User: The target is a HEPN domain-containing protein: MIKEFQYYINNNLVRKGSPDKIEAEALIKKAEGRIKFSIKTREINENTAPYIFEDIYECLREASQSLMSLKGYKPYSHEVIISFFKKFCNFEEQDVDTFNRYRILRNKTIYRGERVSSEKCKEALNFLVIFLPKIKKEFILQI

The starting nanobody is: DVQLVESGGGLVQPGGSLRLSCAASESLDIFDTIAWYRQGPGEQRELVAVILGATVILYADSVKGRFTISRDNAKNMVYLLMSNLRPEDTAVYYCNRLFYEPWGQGTQVTVSS

Here is the predicted structure of the unmutated complex.
């Protein structure tokens, strides 16, 4: 269950420091690099889907973490990002919930060996197309 | 890497108009963030306008209402239409992907009475 943002501060799962524009820009560039050099360069099929999905998730995570860096927050867990969105951003609840479902799926692939089908990877790609521009717009408006 | 080449600068009188062009070497998509910057003599480079895909994101306060950023997908071009130009708009103008290097040569805009 996702807690209020203050819970993660109180439990040392996120740290507040100074805003870090350099780190934030680097995270955006890294996310864009995944699109150019990994996601767009491979066809999605049953063999590639687990790896392309991981890059899609990491692209969204890095872009999301860039927003946190602009406010000086350093997360120590990925679920903090969901709580950050709810407290500091105006994203639609549907988009936030969808990102959280991909976080949970990514964890299942790592800790339980769960497979990602090509269909699921294509759904994630469609979500990347929708949500990444919204994250980048938020980034641009904050600088 | 996408290469971006600026053109369309020149000498113009105060109150005049000018359209700058930014030609991209590859097709741009909804993920591409293109910005116009400018740098006056002895000044730091400053952000003027930003477009993400086909959506205008922001203008610098100093140019809001006078400058228009736009994108022509068919021509793979980004434009900066500058209207009601002032002497303080004099600068070298650069078009680039937001936060990326290297910079092109830019295009000189001079507004002089």
């Amino acid at each position: 269950m996702i807690k209020e943002f203050q819970y993660y501060i109180n439990n040392n799962l996120v740290r507040k420091g100074s805003p870090d524009k350099i780190e934030a820009e680097a995270l955006i560039k890294k996310a864009e690099g995944r699109i150019k050099f990994s996601i767009k360069t491979r066809e999605i099929n049953e063999n590639t889907a687990p790896y392309i999905f991981e890059d899609i998730y990491e692209c969204l995570r890095e872009a999301s973490q860039s927003l946190m860096s602009l406010k000086g927050y350093k997360p120590y867990s990925h679920e903090v990002i969901i709580s950050f969105f709810k407290k500091f951003c105006n994203f639609e609840e549907q988009d936030v919930d969808t990102f959280n479902r991909y976080r949970i799926l990514r964890n299942k692939t790592i800790y339980r060996g769960e497979r990602v089908s090509s269909e699921k990877c294509k759904e994630a790609l469609n979500f990347l197309v929708i949500f990444l521009p919204k994250i980048k717009k938020e980034f641009i408006l904050q600088i | 890497d996408v290469q971006l080449v600026e053109s369309g600068g020149g000498l113009v009188q105060p109150g005049g108009s000018l359209r700058l062009s930014c030609a991209a070497s590859e097709s741009l998509d909804i993920f591409d963030t293109i910005a116009w910057y400018r740098q006056g003599p002895g000044e730091q480079r400053e952000l003027v306008a930003v477009i993400l895909g086909a959506t205008v994101i922001l203008y610098a306060d100093s140019v809001k209402g006078r400058f228009t950023i736009s994108r022509d997908n068919a021509k793979n071009m980004v434009y900066l239409l500058m209207s009601n130009l002032r002497p303080e708009d004099t600068a070298v103008y650069y078009c680039n992907r937001l936060f990326y290097e290297p910079w092109g040569q830019g295009t000189q805009v001079t507004v002089s009475s």

Where do they meet?

Model: On target helices that mix hydrophobic residues with lysines. With each chain numbered sequentially, not by an antibody scheme, binder Phe31 in CDR1 rests against target Ile35, Leu128, Val129 and Leu132. CDR2 covers the target's Pro133 to Ile140 stretch, and CDR3 reaches its Phe139 and Ile140. All structures and outcomes are computed, not measured, reflecting how a structure predictor rates each interface.

User: What do I30V, F31Y, R97Y and L98F do together?

Model: This variant ranks far lower than the start, which remains the template, the best design so far. Originally, binder Ile30, Phe31 and Leu98 touch hydrophobic target residues, while Arg97 sits near the target's like-charged Lys36. The variant has no reliable pose, so its contacts are unknown and no single change can be blamed.

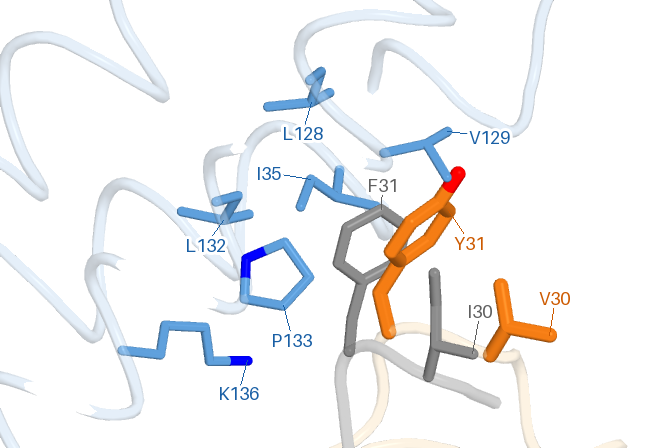
F31Y and I30V near target Ile35, Leu128 and Val129, with old side chains gray, new ones orange and target residues blue. Only one of the repeated predictions is pictured each time, with dashes for its possible hydrogen bonds; the text goes by what most predictions agree on, which may be fewer bonds.

User: And D29S, T33D, L52T and L98I?

Model: Predicted binding is far weaker. The changes remove the charge pairing with target Lys40, replace a hydrogen-bond partner of Lys136, and alter the leucines against Pro133 and Ile140. With the placement uncertain, their effects cannot be separated.

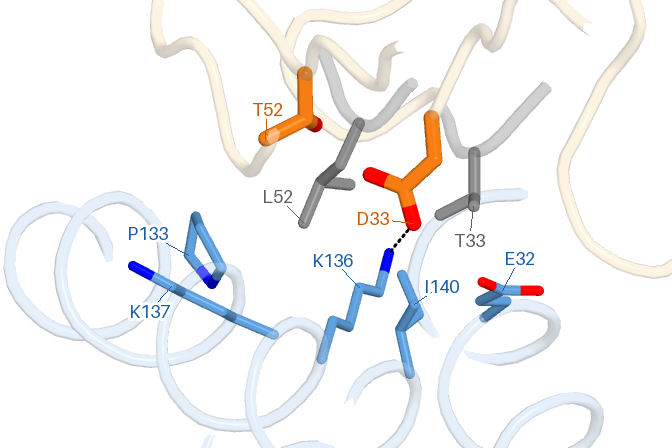
T33D and L52T near target Glu32, Pro133 and Lys136.

User: What about D29Q alone?

Model: It scores below the template. Binder Asp29 in CDR1 forms a salt bridge with target Lys40. Neutral glutamine cannot, a plausible cost, although no dependable pose confirms it.

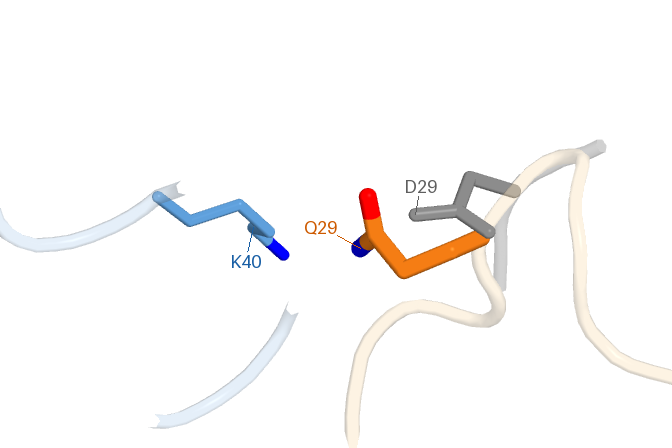
D29Q beside target Lys40.

User: How does T33W fare?

Model: It underperforms badly in silico. Binder Thr33 in CDR1 hydrogen-bonds to target Lys136. Tryptophan may be too bulky there, but the variant cannot be placed with confidence.

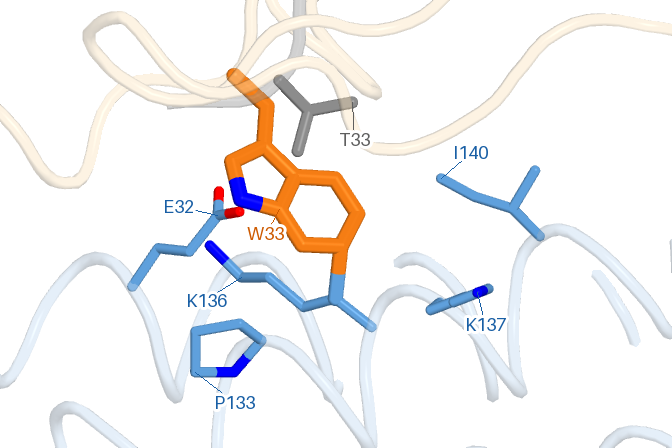
T33W near target Glu32 and Lys136.

User: What happens with L52I, I57W, L98D and F99L?

Model: Predicted affinity is far lower. All four original side chains lie against the target's last helix. Putting a charge where binder Leu98 meets target Ile140 may hurt, but the pose is unresolved and that change is not isolated.

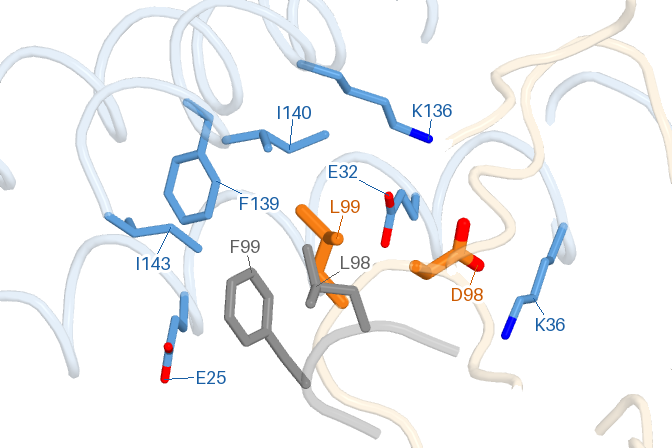
F99L and L98D near target Phe139 and Ile140.

User: And L52F?

Model: It ranks far higher and becomes the template. In CDR2, binder Leu52 touches target Pro133 and Lys136; phenylalanine also reaches Lys137 and Ile140. The ring probably fills a surface formed partly by the lysines' hydrocarbon stems.

Nearby, binder Val56 settles against target Pro133 and Lys137, and binder Ile57 trades packing against Lys137 for a backbone hydrogen bond. Binder Thr33 loses its hydrogen bond, while Arg97 no longer sits close to target Lys36.

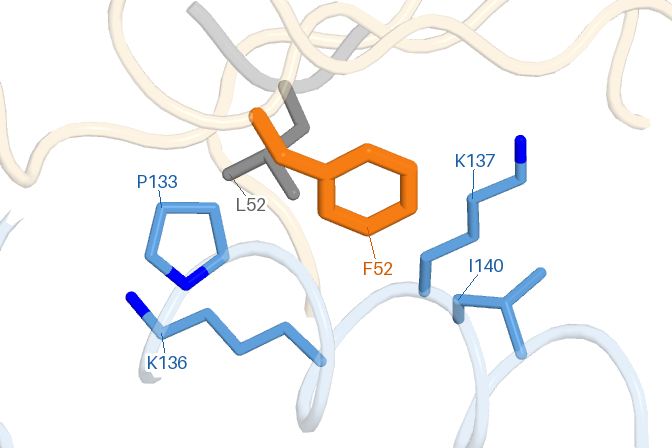
L52F with target Pro133, Lys136, Lys137 and Ile140.

User: What of D29F, I30P, F52R and L58M?

Model: The variant scores far below the new template. It gives up the acid facing target Lys40 and the newly added ring, and alters residues touching target Val129 and Leu141. Any of these could matter, and no trustworthy pose emerges.

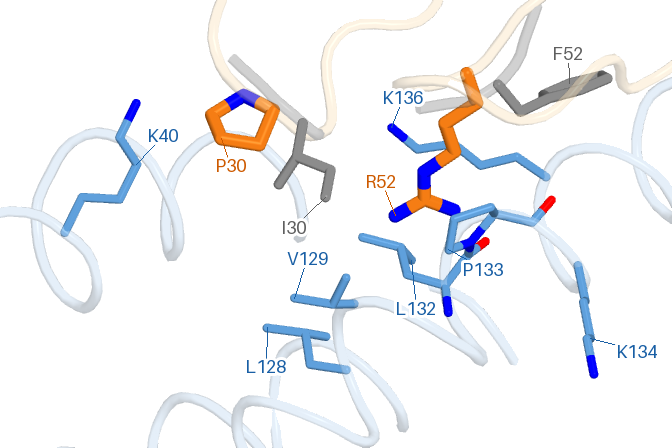
F52R and I30P laid onto the template's pose, near target Val129, Pro133 and Lys136.

User: What does A54P do?

Model: Predicted binding is stronger, so the change joins the template. Binder Ala54 has no consistent target contact, whereas proline grazes target Val129, and binder Thr33 regains its hydrogen bond to target Lys136. Proline restricts the backbone, so it may steady CDR2.

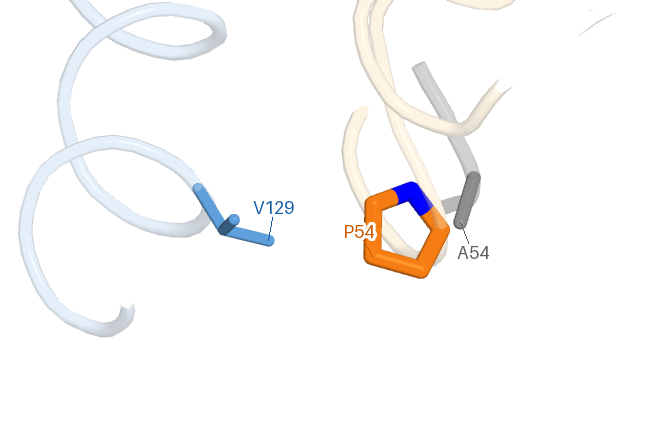
A54P beside target Val129.

User: How about D29W, F31L, L98E and F99L?

Model: This variant ranks lower. Binder Trp29 lies against target Ile35 and Lys40 without the salt bridge, and Leu31 exchanges target Ile35 for Pro133. Binder Glu98 leaves target Ile140 to pair with Lys136, near the like-charged Glu32, while binder Leu99 keeps only Ile140, losing Ile28 and Phe139. The new contacts apparently do not repay the losses.

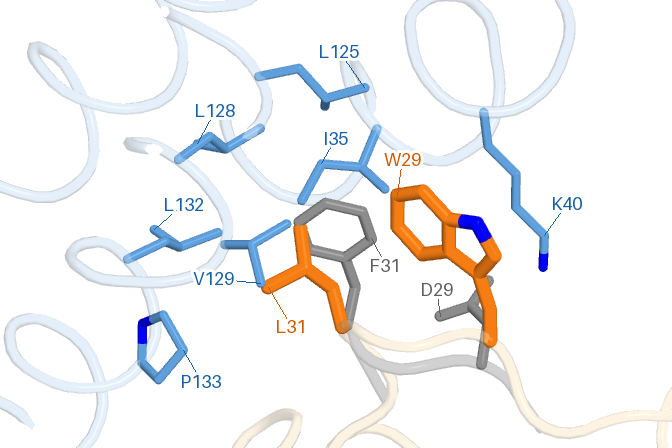
F31L and D29W near target Ile35, Lys40 and Val129.

User: And I30V, T33D, I34M and T55D?

Model: Together they outperform the template in silico, and all four carry forward. Binder Asp33 turns the hydrogen bond with target Lys136 into a salt bridge, despite nearby target Glu32. Binder Val30 keeps the contact with target Val129, and Met34 and Asp55, like their predecessors, make no lasting contact.

Binder Pro54 now rests on Val129, and Phe31 takes over packing against target Lys40 from Asp29. The new salt bridge is a plausible contributor, but no variant isolates it.

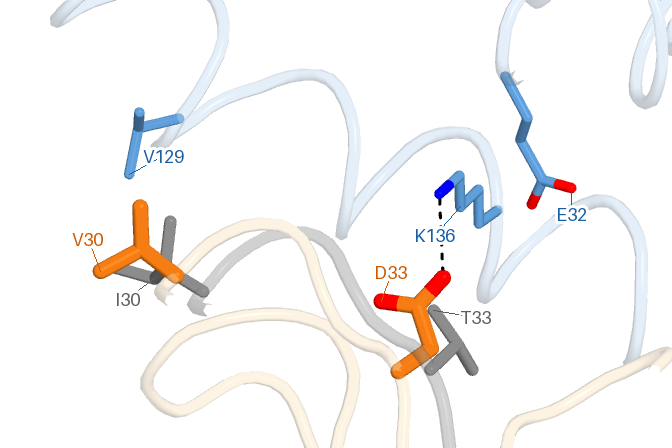
T33D and I30V with target Glu32, Val129 and Lys136.

User: What does Y100R do?

Model: Predicted affinity is about the same, and the template stays. Neither its Tyr100 in CDR3 nor the arginine engages the target steadily, which may explain the indifference.

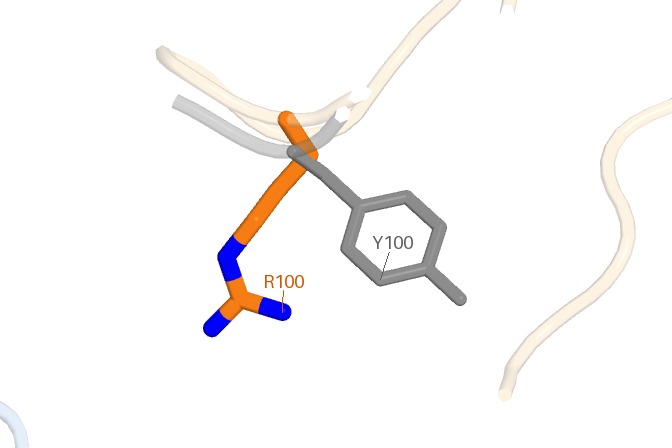
Y100R, with no target residue close enough to draw.

User: And F52R by itself?

Model: It ranks far lower. Binder Phe52 lies against target Lys136 and Lys137, so arginine would bring positive charge to an already positive patch. Repulsion is only an inference, since the pose is uncertain.

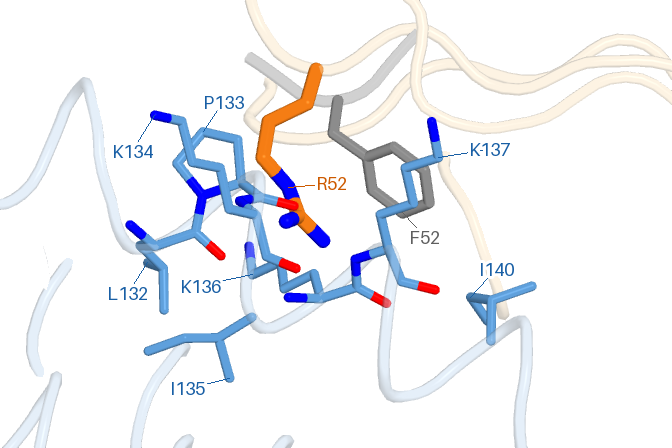
F52R laid onto the template's pose, near target Pro133, Lys136 and Lys137.

User: How does F99M compare?

Model: It scores about level with the template and is not kept. Binder Phe99 contacts target Phe139 and Ile140, while methionine only brushes Glu25 and Ile140. This CDR3 ring seems to contribute little.

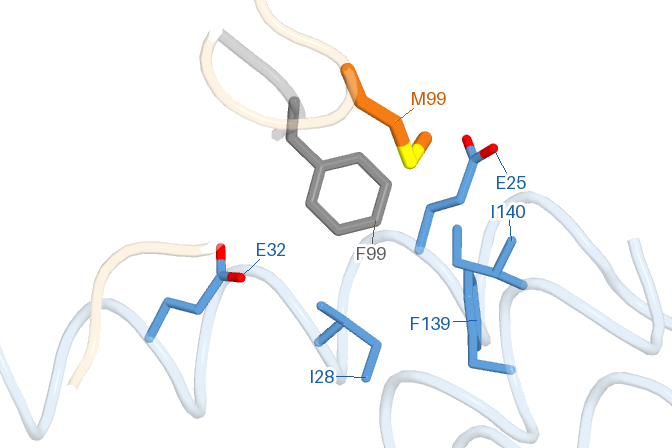
F99M near target Glu25, Phe139 and Ile140.

User: What about F52S?

Model: Predicted binding is much weaker. Of the ring's contacts, serine retains only a faint one with target Pro133, and binder Ile57 loses its backbone hydrogen bond to target Lys137. A small polar side chain probably leaves this surface uncovered.

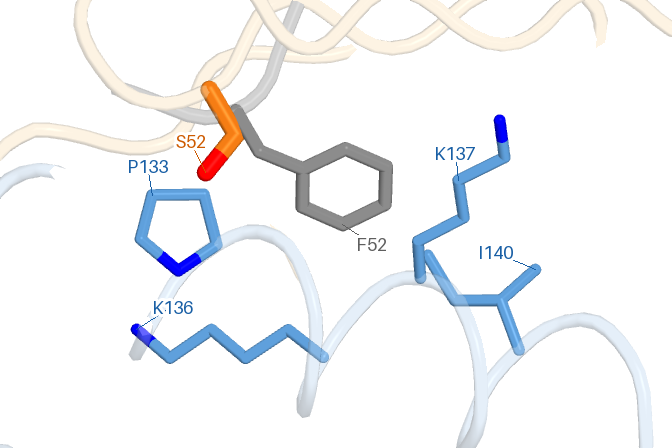
F52S with target Pro133, Lys136, Lys137 and Ile140.

User: And F52Y?

Model: It scores far below the template. Tyrosine keeps target Pro133, Lys136 and Lys137 but loses Ile140. Its hydroxyl may be costly to bury or may shift the ring, though the contacts hardly explain so large a drop.

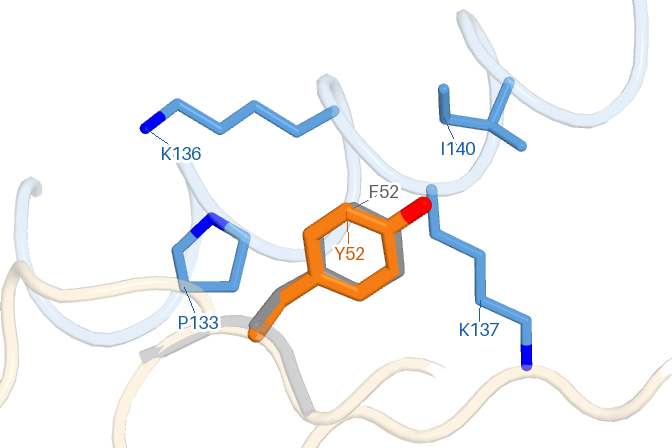
F52Y with target Pro133, Lys136, Lys137 and Ile140.

User: What happens with I57L?

Model: The ranking is essentially unchanged, so the template keeps Ile57. Both residues make the backbone hydrogen bond with target Lys137, which presumably depends little on side-chain branching.

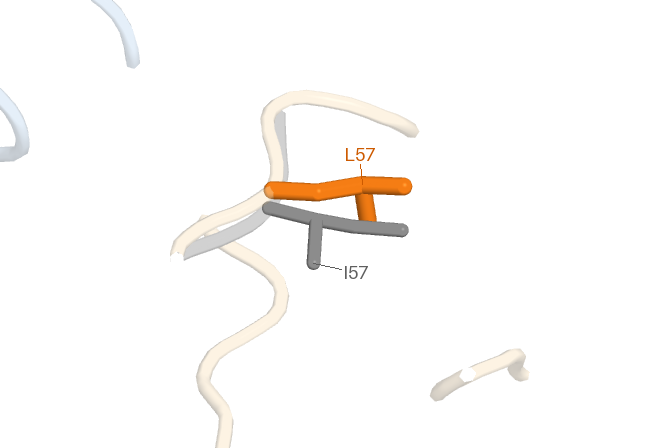
I57L, with no target residue close enough to draw.

User: And P54M?

Model: Predicted binding is similar, and proline stays. Methionine loses the contact with target Val129 at no clear cost. Neither that contact nor proline's rigidity therefore seems essential, leaving the earlier gain over alanine unexplained.

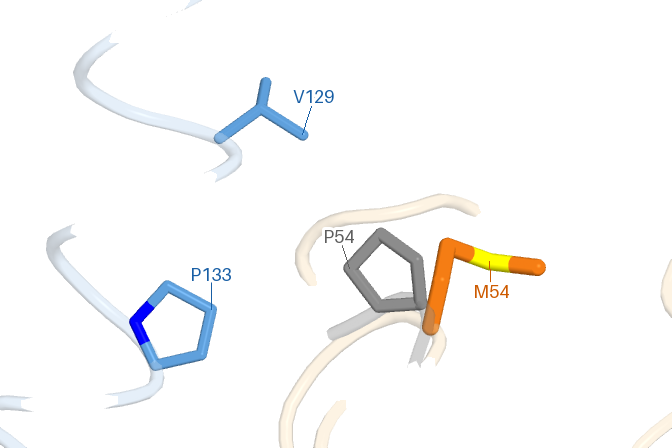
P54M near target Val129 and Pro133.

User: Which design is best overall?

Model: The template carrying I30V, T33D, I34M, L52F, A54P and T55D ranks far higher than the start, with a confidently predicted interface. Its sequence is: DVQLVESGGGLVQPGGSLRLSCAASESLDVFDDMAWYRQGPGEQRELVAVIFGPDVILYADSVKGRFTISRDNAKNMVYLLMSNLRPEDTAVYYCNRLFYEPWGQGTQVTVSS

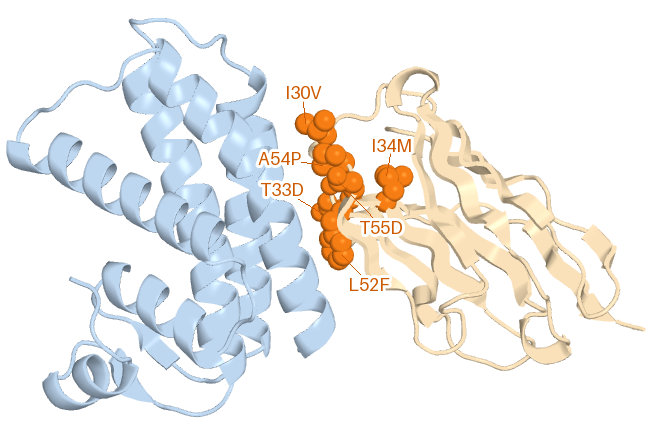
The whole final complex, target pale blue and binder pale orange, with side chains that differ from the start as orange spheres.

User: What does this target want from a binder?

Model: Above all, the predictions favor phenylalanine at binder position 52, against target Pro133, Lys136, Lys137 and Ile140. Hydrophobic binder residues Val56, Leu58 and Leu98 extend that patch, alongside Ile57's backbone hydrogen bond. In CDR1, Val30 and Phe31 cover the hydrophobic surface around target Val129. Acids at binder positions 29 and 33 pair with target Lys40 and Lys136, though only Asp29 has support from a single change.

Binder positions 54, 57, 99 and 100 tolerate methionine, leucine, methionine and arginine, respectively. The predictions disfavor losing the charge at 29, tryptophan at 33, and a positive, small polar or even hydroxylated aromatic side chain at 52.